The target was the flagellar protein FliS from a Planctomycetaceae bacterium: MSGLSAYQQVSTRQLTRIDLLVALYDTTLRSLKRGATLLIQSADEEFQQERLKATRLLLGLLSGIDPEYDEIAKNTYRLVIFALDQISEHSPRHWESAHEVISQLREGFHAIRAEANRLQATGEIPDIQAESNISLSVG

The starting binder was a 113-residue nanobody: QVQLQESGGGLVQPGGSLRLSCAASGTGSLTELVGWYRQAPGKERELVASILRNGKTDYAESVEGRFTISRDNVKNTLYLQMNSLKPEDTAMYYCRDYRTNSWGQGTQVTVSS

Backbone model:
């Protein structure tokens, strides 16, 4: 039964990395939504603090993506840069646009996680290392 | 705060090359993400290329393979090597630091025969 134990450890490691990335996206989404709300409320001081937080979060996402890995990583990298551009505007519409883009990226990780769980339930083990590798999400 | 100053623009013929520089000065230095934007007359400013402190880069499709962005974190300078220039590359070129949302004043690139 040692082979089953090794399989479980590899799967757990990969799922933990995906869960961490989803949590980082969720934290970013909360900040993006809060910034849009603060702009609508004309809460300028709180908004500037939130913009600094959202900027750090988006830069953190970016640092984890290798745009040379494949086309998906390249497009993800570009979409995070787009979000950075959007939140530089003092406009709820731009912040909502950033939120939508980041939400779409997060849904992609949900789909990957759901497919991995489905394959494990059927006894098939995908090679998540190449995809969930820091290179795919990072790059 | 970081202050950005571009240089290296000029007039060049199609097929020529230019190297742009953006020096950071003042009390700050280049931060995590820096990039080059350009704005042609009557058009919106567009992202040309970006580079992270760790060296990861991205390029607009219109310049990929022709332009190379680089940074020297010791000299606090951002570069854009522009090869195989086309008339469509004519624009005012700006550097930007994303974290500080700082922009340079721009340097003009004109590609004309």

Numbering runs sequentially along each chain and follows no antibody scheme. Every structure and binding outcome here was computed, with no affinity measurement behind it.

The site was mostly helical, with a hydrophobic patch formed by target L59, L62, Y77, I81 and L84. The binder covered it chiefly with E32 and L33 from CDR1, L52 from CDR2, and Y98 and R99 from CDR3. Around it, binder D58, E64 and R96 formed salt bridges to target R78, K74 and D85, respectively, while binder K56 reached the target's I65–P67 loop.

## L33→P

The predicted outcome of L33→P in CDR1 was a loss of binding. Proline still lay against target L59 and L62, but binder E32 left target L59, and binder K56 lost its hydrogen bond to the target I65 backbone. New polar contacts to target D66 and Y77 apparently did not make up for a disturbed fit.

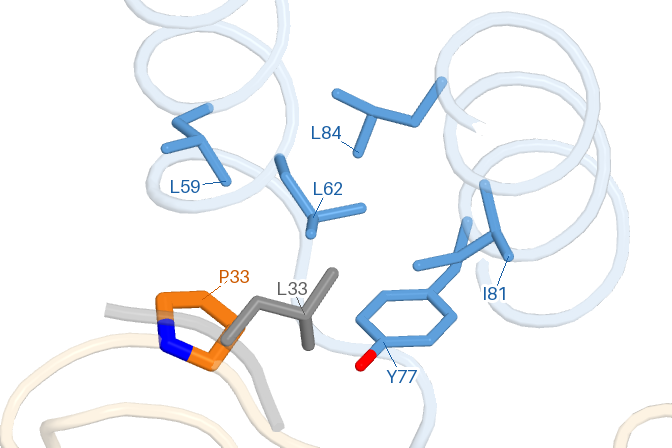
L33→P near target L59, L62 and I81, with the old side chain gray, the new one orange and target residues blue. Here and below, any dashes link polar atoms that lie close in one sampled model; the text counts only contacts that most of the models share.

## E32→R and K56→R

With E32→R and K56→R swapped in, the nanobody ended up a far weaker predicted binder. In the template, these positions touched target L59 and the I65–P67 loop. The mutant could not be placed reliably, so neither mutation could be singled out.

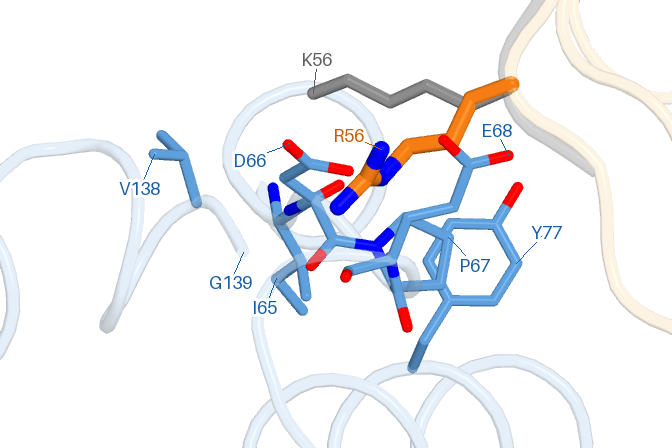
K56→R near target I65, D66 and P67, with the mutant laid onto the template's pose.

## E32→D and L33→F

E32→D with L33→F seemed to hurt modelled binding. The shorter aspartate only grazed target L59, while phenylalanine kept leucine's contacts with target L59 and L62 and added I81. Either the lost packing or the added bulk could have been responsible.

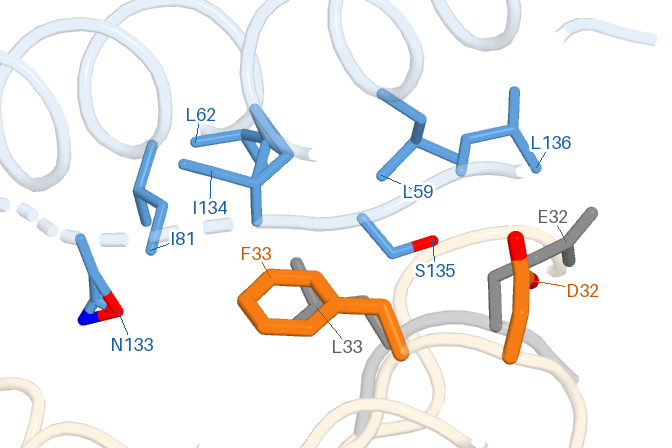
L33→F and E32→D beside target L59, L62 and I81.

## K56→R and Y59→F

For K56→R with Y59→F, both in CDR2, the computed verdict was favorable, and this mutant became the template. Arginine kept lysine's contacts with the target loop and also hydrogen-bonded to the backbone of target S63, as suits a guanidinium group among carbonyls. Binder residue 59 bonded to target R78 through its backbone both before and after. Either mutation might have supplied the gain.

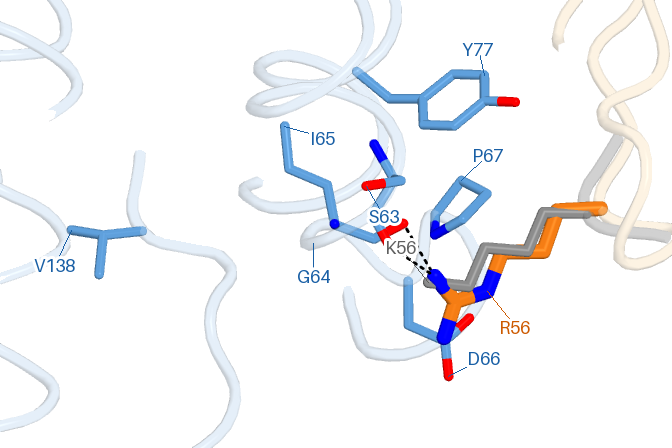
K56→R against target S63, I65, D66 and P67.

## L33→Y

Against L33→Y, the template remained by far the better predicted binder. Leucine had rested on target L59 and L62, whereas the mutant had no dependable binding mode. A large ring with a polar tip may fit poorly against those aliphatic side chains.

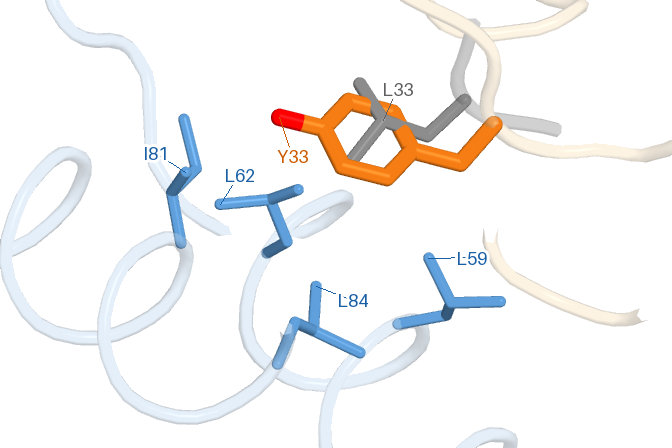
L33→Y among target L59, L62, I81 and L84.

## F59→Y and N101→R

The result of F59→Y with N101→R was a large predicted loss, and the binder's placement became uncertain. Binder N101 in CDR3 had brushed target R51 and S88, so an arginine there might have been repelled by R51. Binder Y59 had been tolerated at the start, although this pair did not separate the two effects.

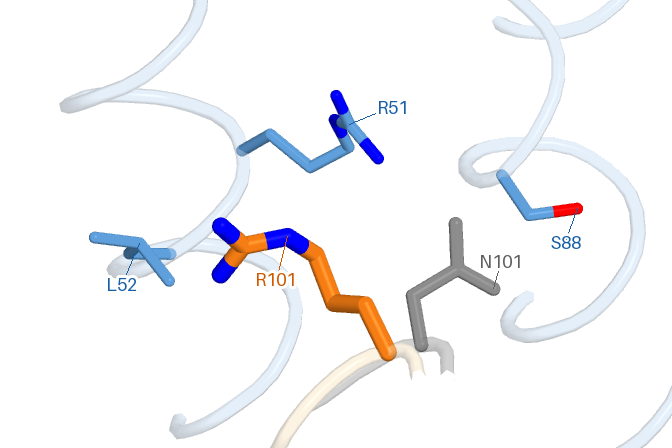
N101→R near target R51, L52 and S88, with the mutant superposed on the template's pose.

## E32→R and T57→N

Introducing E32→R and T57→N left a much weaker binder in the prediction. Binder E32 had sat near target L59, and binder T57 had skimmed target P67, but the mutant gave no trustworthy complex. Both mutants carrying E32→R had now fared badly, which cast suspicion on it without isolating it.

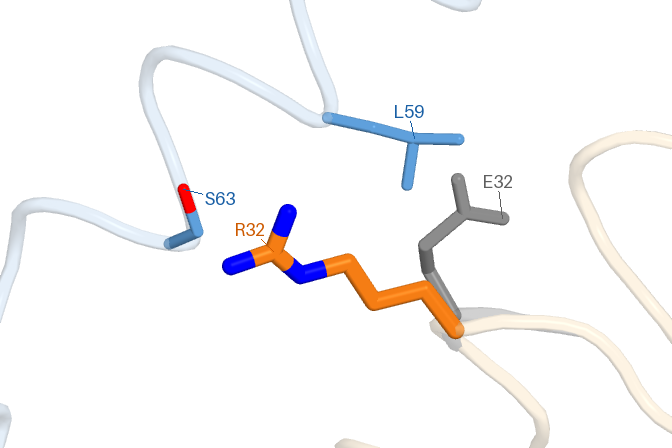
E32→R near target L59 and S63, with the mutant laid onto the template's pose.

## L52→P

L52→P in CDR2 appeared to damage predicted binding severely. Leucine had packed against target L62 and Y77, while proline hardly reached Y77. The lost hydrophobic cover was a likely cause, perhaps compounded by proline's constraint on the backbone.

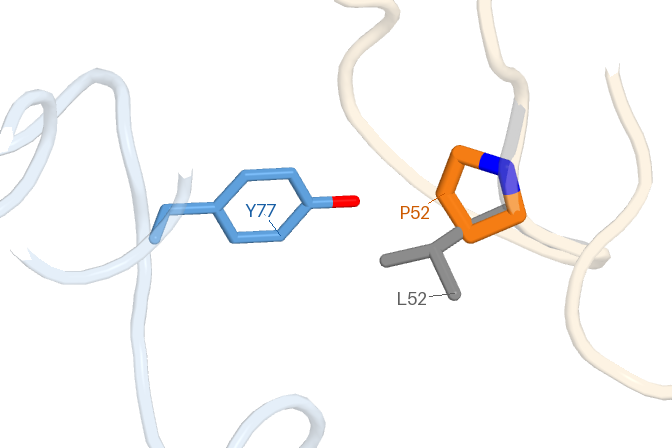
L52→P beside target Y77, with the template laid onto the mutant's pose.

## L33→R and L52→F

The computed call on L33→R with L52→F was strongly unfavorable. Both leucines had met the patch around target L62, and the mutant could not be positioned with confidence. A buried charge, an oversized ring or both could have been at fault.

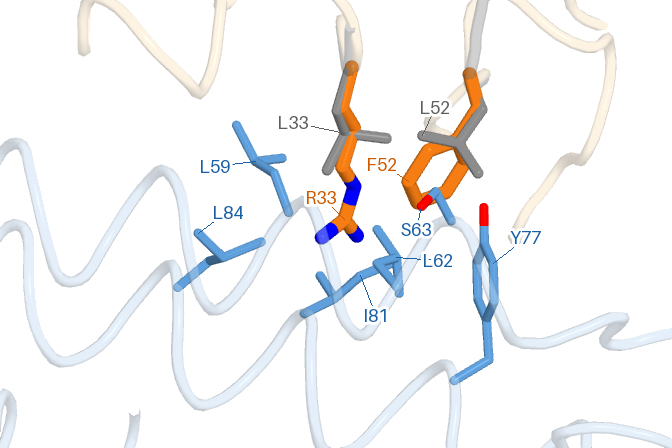
L33→R and L52→F near target L59, L62 and Y77, with the mutant superposed on the template's pose.

## R99→L

With R99→L in CDR3, the template was outperformed in predicted binding, and the mutation was carried forward. Arginine had touched target L59 but put its positive charge close to target R56. Leucine packed against target L52, T55, R56 and L59, probably replacing repulsion with useful nonpolar contact.

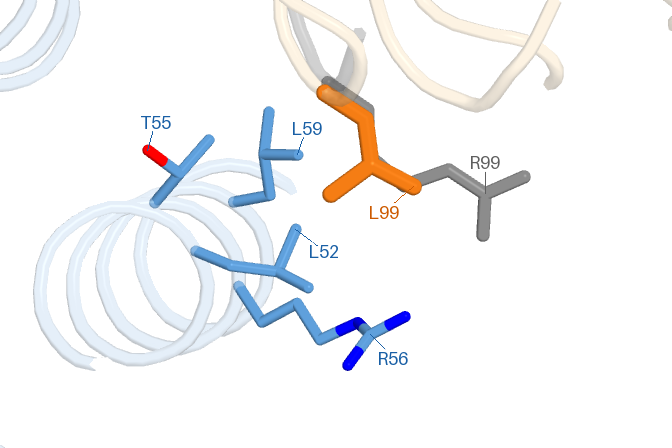
R99→L against target L52, T55, R56 and L59.

## E32→Q

The predicted outcome of E32→Q was essentially no change, so glutamate stayed. In this template it only grazed target L59 and S63. Glutamine packed against the former and hydrogen-bonded to the latter, but the added contacts brought no evident benefit.

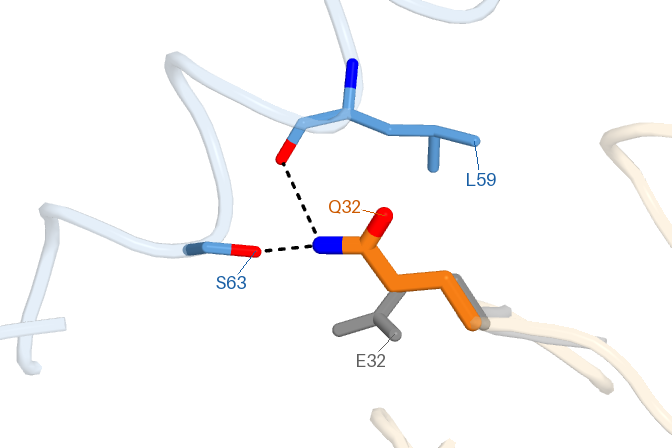
E32→Q beside target L59 and S63.

## S50→V

With S50→V in CDR2, the nanobody ended up a far weaker predicted binder. Both side chains made only glancing contact with target I81, and binder R96 even gained a hydrogen bond to target S88. The contacts did not explain this loss.

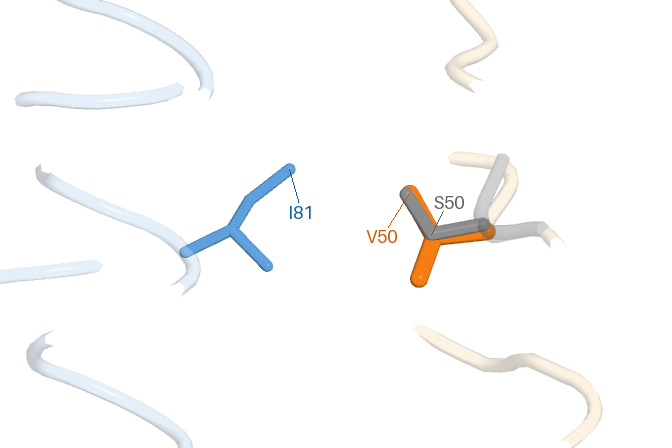
S50→V next to target I81.

## R56→K and T57→S

R56→K with T57→S looked neutral for modelled binding, and neither was kept. Lysine retained the hydrogen bonds to the backbone of target S63 and I65. Serine, like threonine, stayed at the margin near target P67, and it also brushed target Y77.

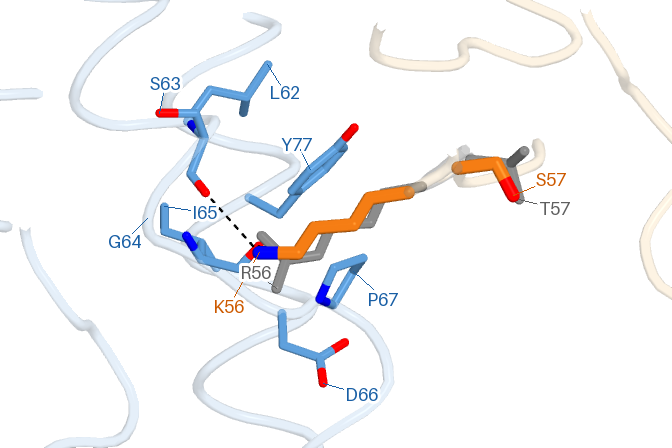
R56→K and T57→S near target S63, I65, P67 and Y77.

## E32→L

For E32→L, the computed verdict was strongly unfavorable. Leucine turned a light touch on target L59 into full packing, so the contacts offered no explanation. Since glutamine had been tolerated, this position near target S63 may need a polar tip.

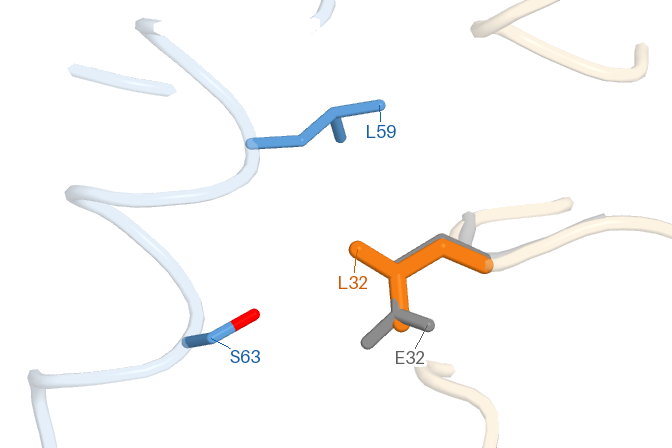
E32→L beside target L59 and S63.

## R56→K

With R56→K alone, the template was roughly matched in predicted binding and stayed in place. Lysine again bonded to the backbone of target S63 and I65, while its packing shifted from target D66 to I65 and Y77. Either basic residue seemed adequate, hinting that Y59→F had mattered in the earlier gain, though its contacts did not show how.

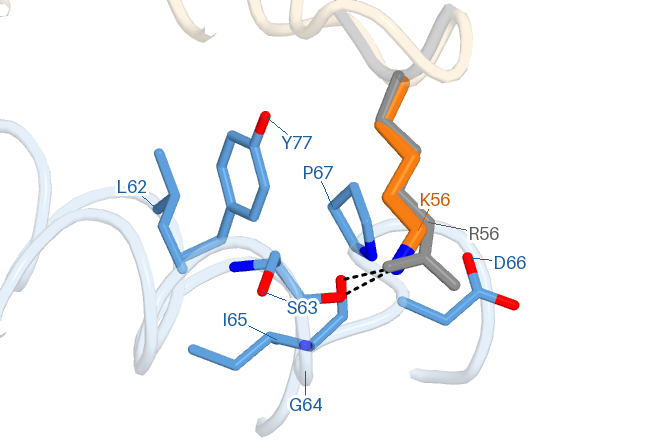
R56→K against target S63, I65, D66, P67 and Y77.

## L33→V

L33→V resulted in a large loss of predicted binding. Valine still touched target L59 and L62, and polar contacts to target Y77 and K74 appeared elsewhere, so no missing contact accounted for it. Together with the other substitutions here, this suggested that leucine's particular length and shape mattered.

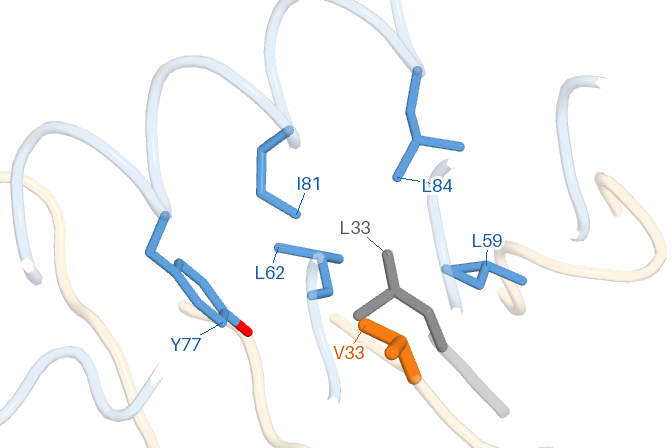
L33→V among target L59, L62, I81 and L84.

## L52→V

Swapping in L52→V gave a much weaker modelled binder. Like proline, valine lost target L62 and scarcely met Y77. The position seemed to need enough reach to span both.

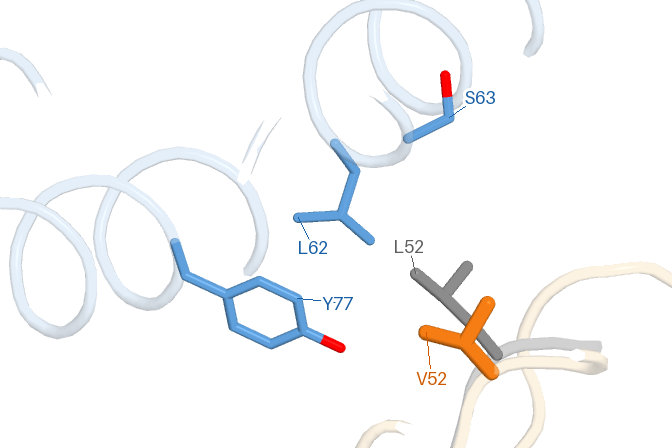
L52→V near target L62, S63 and Y77.

## Y98→F

Y98→F in CDR3 seemed to help predicted binding, and it was kept. Both rings lay against target L84, so removing the hydroxyl may have lowered the cost of burial there. Elsewhere, binder R56 gained packing against target Y77, while binder R96 lost its salt bridge to target D85.

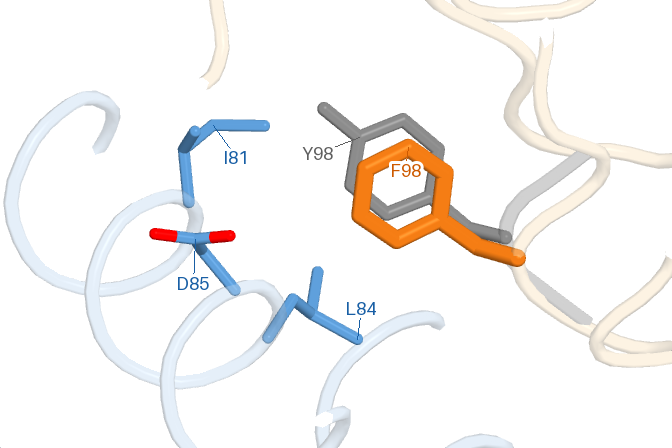
Y98→F beside target I81, L84 and D85.

## The resulting design

The best design carried K56→R, Y59→F, Y98→F and R99→L. It was predicted to bind far better than the starting nanobody, with a confidently modelled interface.

Its sequence was: QVQLQESGGGLVQPGGSLRLSCAASGTGSLTELVGWYRQAPGKERELVASILRNGRTDFAESVEGRFTISRDNVKNTLYLQMNSLKPEDTAMYYCRDFLTNSWGQGTQVTVSS

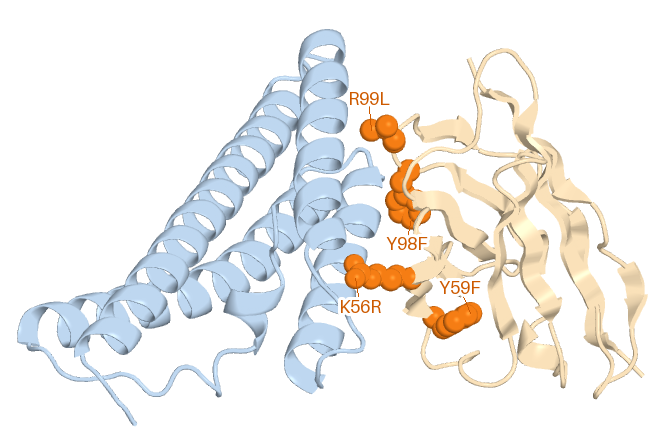
The final complex, with the target pale blue, the binder pale orange and side chains that differ from the start as orange spheres.

## What this target wanted

The predictions favored closely fitted nonpolar side chains over the helical patch. Binder L33 covered target L59, L62 and I81, and binder L52 spanned target L62 and Y77. In CDR3, binder F98 lay on target L84, and binder L99 on target L52 and L59.

Around that core, they favored arginine or lysine at binder position 56 to meet the target backbone, and glutamate or glutamine at 32, along with serine at 50 and possibly phenylalanine at 59. Binder D58 and E64 paired with target R78, and binder Y37 hydrogen-bonded to target D85, though none of these was varied.

The predictions argued against replacing binder L33 or L52, even with valine, and against leucine at 32 or valine at 50. Positive charge was best avoided at binder position 99, beside target R56, and probably also at 32 and 101, where the evidence came only from paired mutations.